User: The target is an SMI1/KNR4 family protein from Comamonadaceae.

Target sequence: MPFDVDDRFIDAAESDLQTRFPSTYRAAMRKRNGGAVSTPDDDWEIHPVADSSDRKRLARTLSSVVSETLVARDWPGFPQGAVAIANNGAGDLLVFMPKGEDLGAEVFAWRHDSQELDQIAADFSALS

Starting minibinder sequence: SLKLEQLKIAQKIADKEKPTTEEGKKKKEAIKKGIKKTKELMDKGDEDGGLENLIKAHNLWPEVRTLLYKLKAEARQ

The two are predicted to dock like this:
Amino acid sequence: MPFDVDDRFIDAAESDLQTRFPSTYRAAMRKRNGGAVSTPDDDWEIHPVADSSDRKRLARTLSSVVSETLVARDWPGFPQGAVAIANNGAGDLLVFMPKGEDLGAEVFAWRHDSQELDQIAADFSALS
Amino acid sequence: SLKLEQLKIAQKIADKEKPTTEEGKKKKEAIKKGIKKTKELMDKGDEDGGLENLIKAHNLWPEVRTLLYKLKAEARQ
């Protein structure tokens, strides 16, 4: 069961990524910092926002949206400016794409083998 | 969070790769050693006082994944 997360840690993640998250993603992550979602084609593990407020929260949020995004930037074909918010454990990612200085609200699936990028949801709240 | 299923999937992917260059073979061996080391650190991280080992596992694992996906990409060229 994922914990909540304080806004200050979401702000820190935005600062580290030099962008701003969509408001529906921020609202969802504040209440449930991580977890899993299903789409018709796959199951996805949501990357948490790193939370260093205590040792238990730190241990549960080590594979963060920031760290997973920075790692993915070195992967072949990873879309420039994308932020990786989930993975399926097989190399595929759910991402937000840049829209100006911020992130667009649309959720895309990026398939590492085919380099395909497909919109799968209008925003994060549409994932369940 | 880092889970054993991710390591199992990575192991299967690594086993499928059959590099023919010495650089590719060394990369495959580094990936296999990295998976094994990551699992060892995760196991120690589940023990009392093991947070430092869990941090090491989470720092090592992204490097292993990156090598794996680079090896896969090179094999497709």
């Amino acid at each position: 069961m994922p914990f909540d997360v304080d806004d200050r840690f979401i702000d820190a993640a935005e600062s580290d990524l030099q962008t701003r998250f969509p408001s529906t993603y921020r609202a969802a992550m504040r209440k449930r910092n991580g977890g899993a979602v299903s789409t018709p084609d796959d199951d996805w593990e949501i990357h948490p926002v790193a939370d260093s407020s205590d040792r238990k929260r730190l241990a549960r949020t080590l594979s963060s949206v920031v760290s997973e995004t920075l790692v993915a930037r070195d992967w072949p074909g990873f879309p420039q400016g994308a932020v990786a918010i989930a993975n399926n454990g097989a190399g595929d990612l759910l991402v937000f794409m840049p829209k100006g200085e911020d992130l667009g609200a649309e959720v895309f699936a990026w398939r590492h083998d085919s380099q395909e990028l497909d919109q799968i949801a209008a925003d994060f709240s549409a994932l369940s | 969070s880092l889970k054993l299923e991710q390591l199992k999937i990575a192991q299967k992917i690594a086993d499928k790769e059959k590099p023919t260059t010495e650089e590719g073979k060394k990369k495959k061996e580094a990936i296999k050693k990295g998976i094994k080391k990551t699992k060892e650190l995760m196991d120690k991280g589940d023990e009392d006082g093991g947070l430092e080992n869990l941090i090491k596992a989470h720092n090592l694992w992204p490097e292993v994944r990156t090598l794996l996906y680079k090896l896969k990409a090179e094999a497709r060229q």

Expert: All structures and binding effects here are model predictions, so experiments might show something different.

User: Can Q6->F in the binder be regarded as beneficial for engaging the target?

Expert: No, it is predicted to be detrimental. Binder Q6, in helix 1, rests against target G89. With phenylalanine the complex cannot be modelled reliably, perhaps because a rigid ring fits poorly against that loop's backbone. Q6 stays.

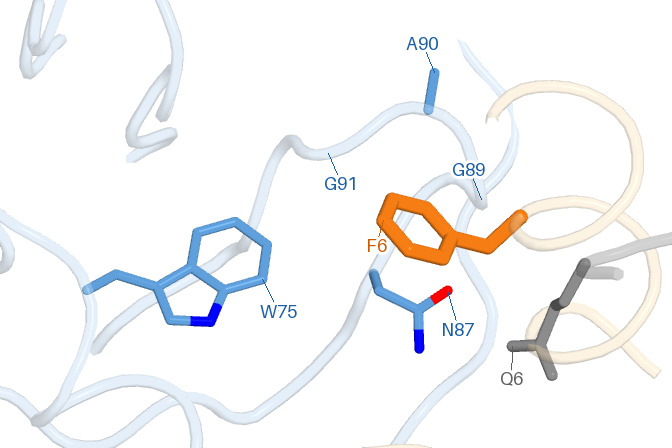
Q6->F near target W75, N87, G89, A90 and G91, with the old side chain gray, the new one orange and target residues blue. Throughout, dashed lines are the polar contacts of just the one model drawn; some don't hold up in repeat predictions, and the text doesn't count them.

User: Is Y69->T favourable or unfavourable for binding?

Expert: Unfavourable, by prediction. Binder Y69, in helix 3, lies against target W75, G91 and H112 and hydrogen-bonds to the G91 backbone. The mutant's placement is uncertain, but threonine is probably too short to fill the ring's space. The change is dropped.

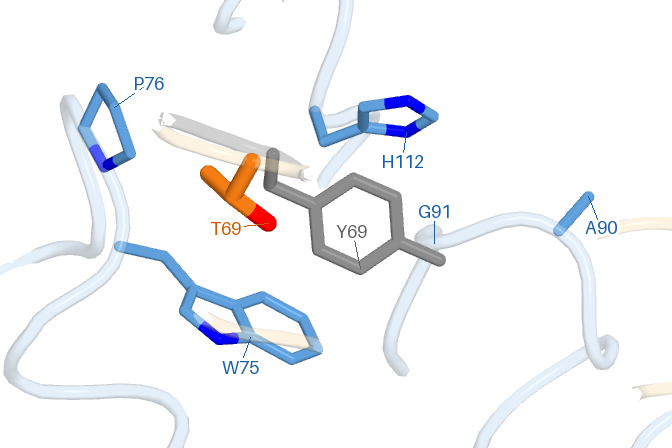
Y69->T overlaid on the parent's pose, near target W75, G91 and H112.

User: For binding, is T38->L an upgrade or a downgrade?

Expert: A predicted downgrade. Binder T38 sits in helix 2 without a stable target contact, and the mutant has no dependable pose, so contacts do not explain the loss. T38 is kept.

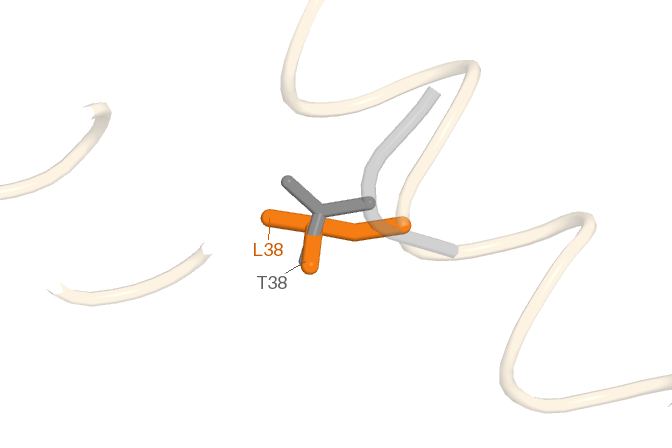
T38->L, with no target residue close enough to draw.

User: Does E52->F help the binder engage the target?

Expert: No, it is expected to hurt. Binder E52, in helix 3, has no consistent partner in the starting design, and the mutant's position is unresolved. Losing a negative charge near target R55 may matter. E52 remains.

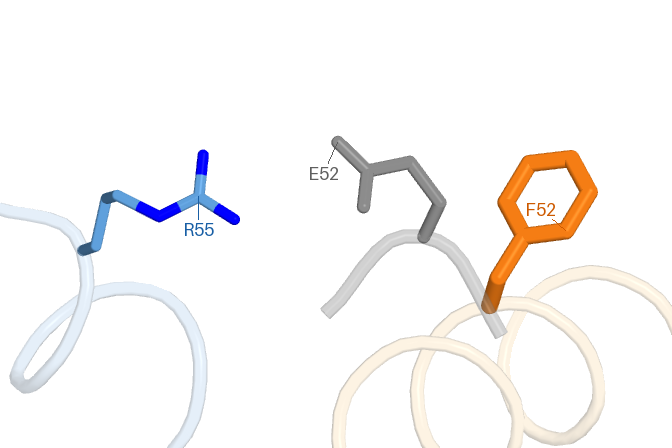
E52->F overlaid on the parent's pose, near target R55.

User: State whether L51->I is favourable or unfavourable for binding.

Expert: Unfavourable, as modelled. Binder L51, in helix 3, nestles against target R55 and A59. Isoleucine branches closer to the backbone and may suit this spot less well, though there is no trustworthy pose to confirm it. L51 stays.

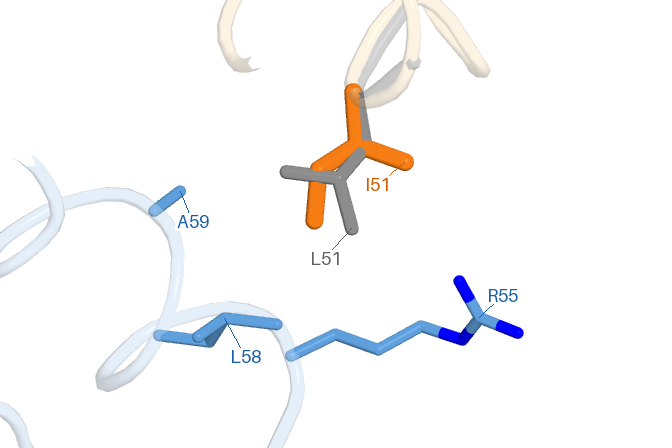
L51->I beside target R55, L58 and A59.

User: Is the Y69->H mutant an upgrade or a downgrade?

Expert: An upgrade in predicted binding. Binder H69 keeps the tyrosine's contacts with target W75, G91 and H112, while giving up the hydrogen bond to the G91 backbone. A smaller aromatic ring seems to fit well enough to outweigh that loss. H69 enters the parent sequence.

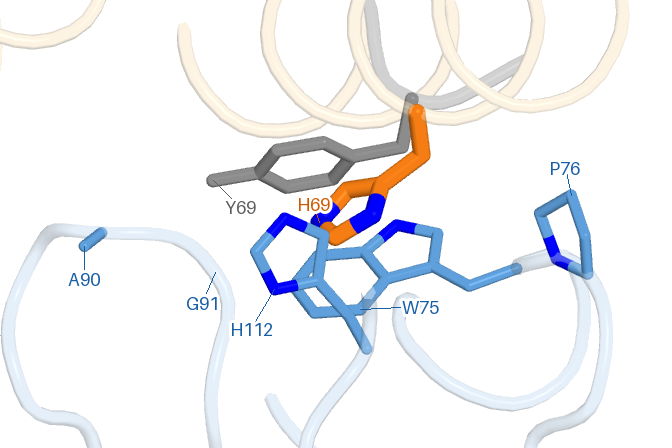
Y69->H among target W75, P76, A90, G91 and H112.

User: Can S1->A + E52->K + R65->H + K72->H be considered beneficial?

Expert: No, it is predicted to be highly detrimental. In the new parent sequence, binder E52, R65 and K72 form salt bridges with target R55, E68 and D113 respectively, while binder S1 only grazes target E45 and S63. The mutant cannot be placed reliably. Disrupted charge pairing is a plausible cause, but no single change can be blamed, and none is kept.

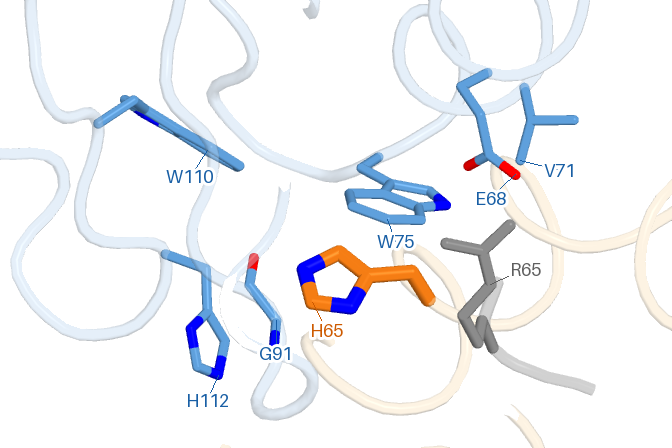
R65->H overlaid on the parent's pose, near target E68, V71 and W75.

User: Is K72->L favourable or unfavourable?

Expert: Strongly unfavourable, by prediction. Binder K72, in helix 3, hydrogen-bonds to target H112 and pairs with the charge of target D113. Leucine can do neither, and no clear pose emerges. This particular parent sequence may depend on those links, and it retains K72.

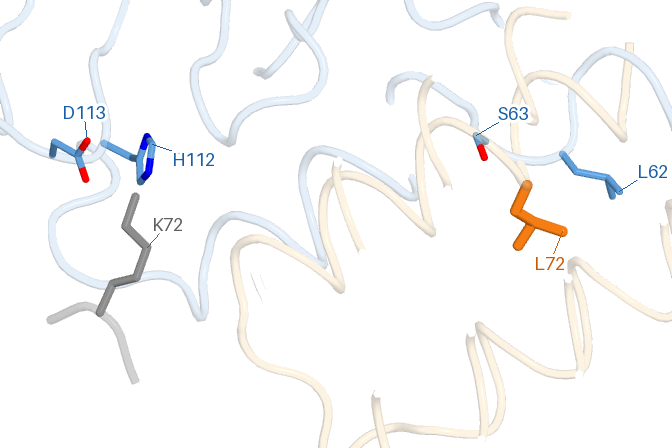
K72->L overlaid on the parent's pose, with target L62, S63, H112 and D113.

User: For binding, is H69->W an upgrade or a downgrade?

Expert: A large predicted downgrade. Binder H69 fits among target W75, G91 and H112, whereas the tryptophan mutant has no convincing placement. Its double ring is probably too bulky for that space. H69 stays.

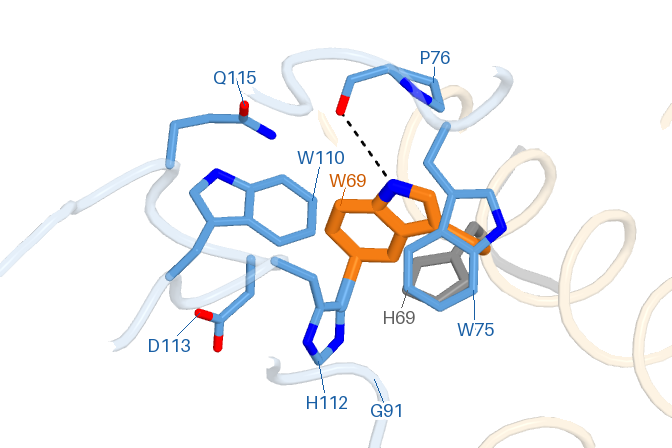
H69->W near target W75, G91, W110 and H112.

User: Does Q6->F + K8->R + R65->K + H69->Y benefit engagement of the target?

Expert: No, predicted binding is far worse. In the parent sequence, binder Q6 hydrogen-bonds to target N87, binder R65 engages target E68 and W75, and binder K8 has no regular partner. The mutant's contacts are uncertain. F6 and Y69 have each fared worse than the residues they replace here, so both may contribute. The set is discarded.

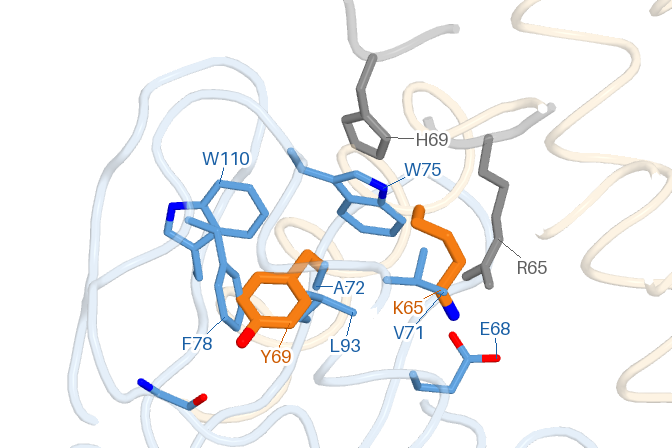
H69->Y + R65->K overlaid on the parent's pose, near target E68, V71, W75 and W110.

User: State whether L51->F + W61->H + R65->K + H69->Y is favourable or unfavourable.

Expert: Very unfavourable, as computed. Binder W61 has no lasting target contact, but the other changes alter side chains that meet target R55, A59, E68 and the patch around W75. Lysine keeps arginine's charge without its flat, far-reaching tip, which could matter. With no reliable pose and several changes together, the cause stays open. None carries forward.

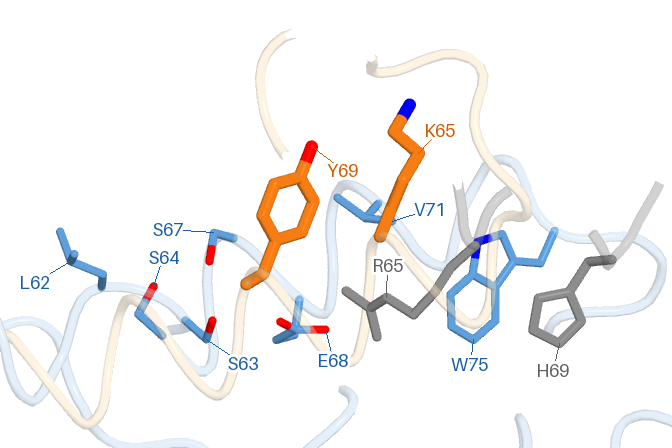
H69->Y + R65->K overlaid on the parent's pose, near target S67, E68, V71 and W75.

User: Is L51->W an upgrade or a downgrade?

Expert: A downgrade, according to the prediction. Binder L51 sits against target R55 and A59, and the tryptophan mutant does not settle into a clear pose. Since isoleucine also loses, this site seems to reward leucine's shape more than hydrophobicity alone. L51 remains.

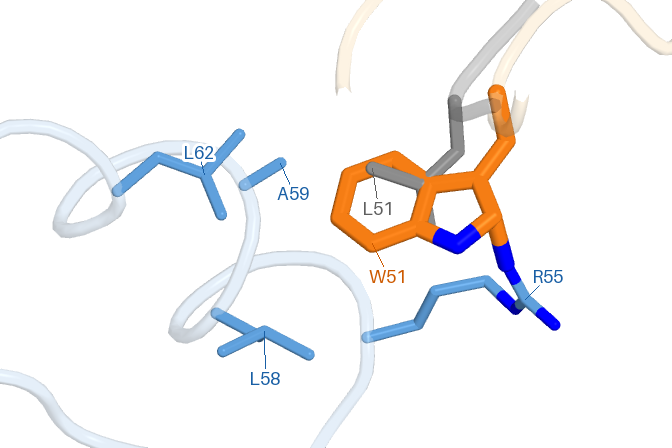
L51->W beside target R55, L58, A59 and L62.

User: Can R65->F be regarded as beneficial?

Expert: No, it is modelled as detrimental. Binder F65 still touches target W75 and adds A90 and G91, but it loses arginine's salt bridge to target E68. The bridge from binder R76 to target D113 also disappears. Extra nonpolar contact apparently fails to repay the lost charge pairing, and R65 stays.

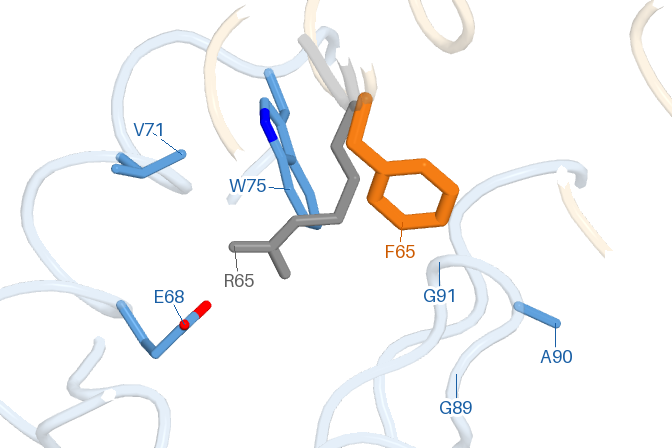
R65->F near target E68, W75, A90 and G91.

User: Is H69->Q favourable or unfavourable for binding?

Expert: Predicted to be strongly unfavourable. Binder H69 lies against target W75, G91 and H112, while the glutamine mutant cannot be positioned with confidence. Glutamine offers hydrogen-bonding groups but no ring, suggesting that histidine's compact, flat shape matters beyond its polarity. H69 is kept.

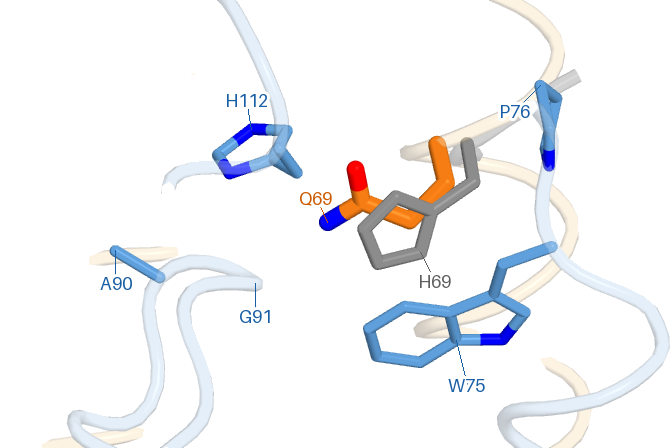
H69->Q near target W75, G91 and H112.

User: Is L51->I + E52->K + L54->M + R65->G an upgrade or a downgrade?

Expert: A large downgrade in expected binding. Binder L51 touches target R55 and A59, binder L54 touches target L62, and binder E52 and R65 supply salt bridges. The mutant's pose is unresolved. Its K52 could repel target R55, and G65 cannot pair with target E68 and may loosen helix 3, but the effects cannot be separated. The parent sequence stands.

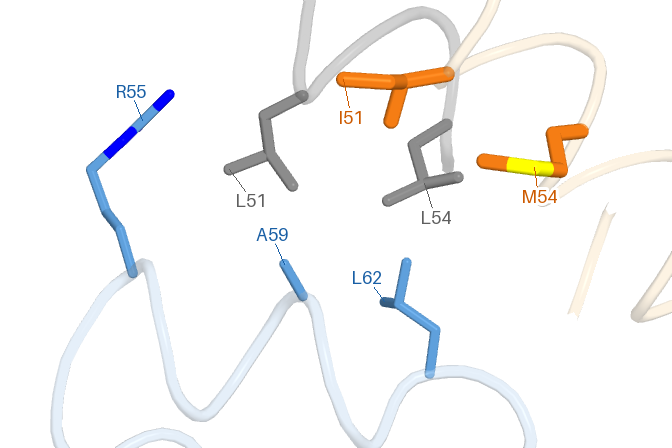
L51->I + L54->M overlaid on the parent's pose, beside target R55, A59 and L62.

User: Is R76->P beneficial for engaging the target?

Expert: No, the predicted effect is detrimental. Binder R76, near the end of helix 3, leans on target D113 and forms a salt bridge with it. Proline makes no sustained target contact and, lacking a backbone NH, may also fray the helix. R76 stays.

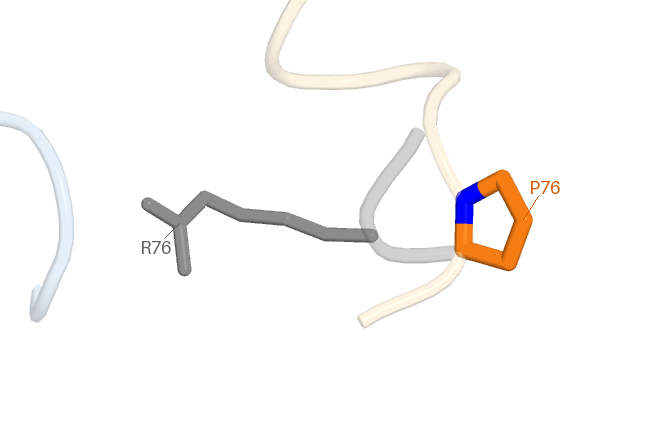
R76->P with the old binder overlaid on the new pose and no target residue close enough to draw.

User: State whether P62->N is favourable or unfavourable.

Expert: Strongly favourable, by prediction. Binder position 62 touches target V71 both before and after. Elsewhere, binder H69 gains contact with target W110, and binder L54 loses contact with target L62. Proline strains the middle of a helix, so replacing it may let helix 3 seat better. Whether asparagine itself is special is untested. N62 joins the parent sequence.

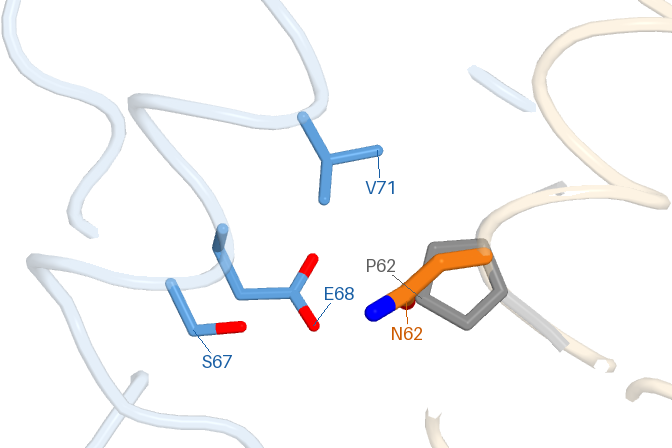
P62->N beside target S67, E68 and V71.

User: For binding, is W61->H an upgrade or a downgrade?

Expert: Neither; it is predicted to be a sideways move. Neither side chain holds a contact with the target. Binder H69 gains a hydrogen bond to the backbone of target G91, while binder H58 loses one to target S63, and these may offset each other. W61 remains.

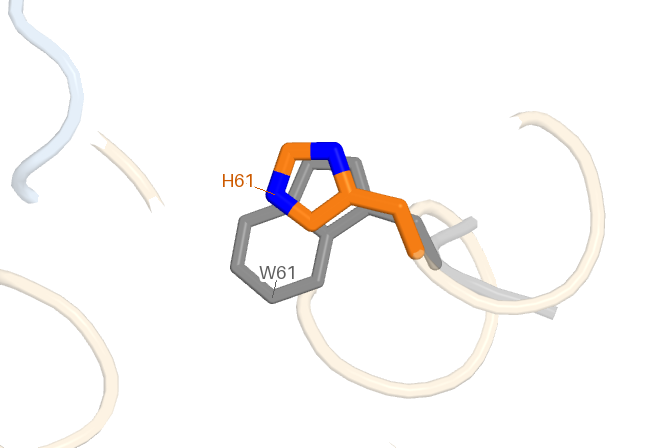
W61->H, with no target residue close enough to draw.

User: Can E23->D + D46->N + H58->Q + K72->L be regarded as beneficial?

Expert: Yes, it is predicted to be beneficial. Binder positions 23 and 46, in helix 2, have no stable target contact before or after. Binder Q58 keeps histidine's packing against target L62 and S63 but loses the hydrogen bond to S63, which now bonds with the backbone of binder S1. Binder L72 only brushes target H112, giving up lysine's hydrogen bond and salt bridge, and binder R76 loses its salt bridge to target D113.

These contacts do not readily explain the gain. K72->L alone is very harmful in an earlier parent sequence, so N62 or the accompanying changes may compensate, but no single change earns the credit. The whole set carries forward.

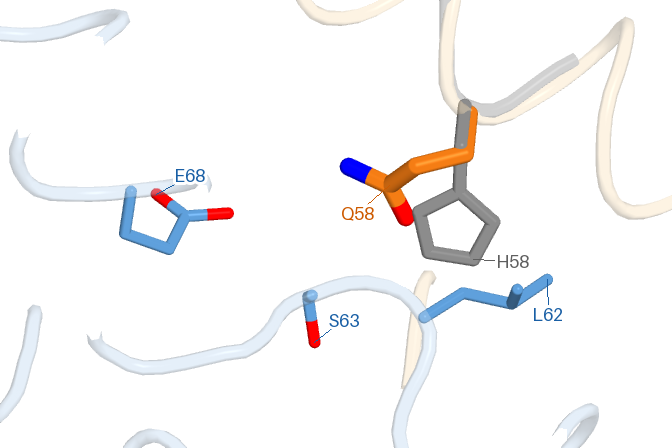
H58->Q beside target L62, S63 and E68.

User: Which design is best overall?

Expert: That last mutant, whose predicted binding is far better than the starting design's and whose interface is modelled with confidence. It carries E23->D + D46->N + H58->Q + P62->N + Y69->H + K72->L.

Final sequence: SLKLEQLKIAQKIADKEKPTTEDGKKKKEAIKKGIKKTKELMDKGNEDGGLENLIKAQNLWNEVRTLLHKLLAEARQ

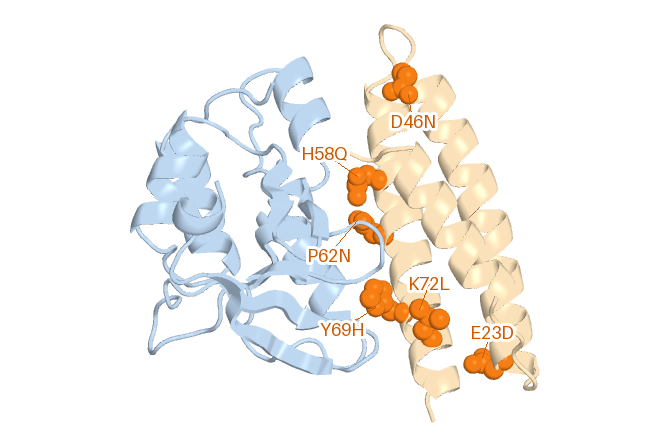
The whole final complex, with the target pale blue, the binder pale orange and side chains that differ from the start as orange spheres.

User: What does this target want from a binder?

Expert: The predictions favour an interface carried by helix 3. At its centre they prefer a compact aromatic ring, binder H69, against target W75, G91, W110 and H112. Binder R65 and T66 also lie against target W75, with T66 hydrogen-bonding to it and R65 pairing with target E68. Opposite target V71, binder N62 does far better than proline.

Earlier in that helix, the favoured design sets a leucine, binder L51, against target R55 and A59, with an acidic binder E52 matching the arginine's charge. Binder I55 and Q58 cover target L62. At the other end, binder K70 and A73 meet target P76, and the long binder R76 hydrogen-bonds to the backbone of target H112 and D113. Outside helix 3, binder S1 bonds to target S63, binder K3 pairs with target E45, and binder I9 rests on target G89 and A90.

The predictions argue against proline at binder positions 62 and 76, isoleucine or tryptophan at 51, phenylalanine at 6, 52 or 65, and leucine at 38. At 69, tyrosine, tryptophan, threonine and glutamine all trail histidine. Position 72 depends on context: leucine is costly alone in one parent sequence yet present in the best design, so it needs judging alongside the rest of the binder.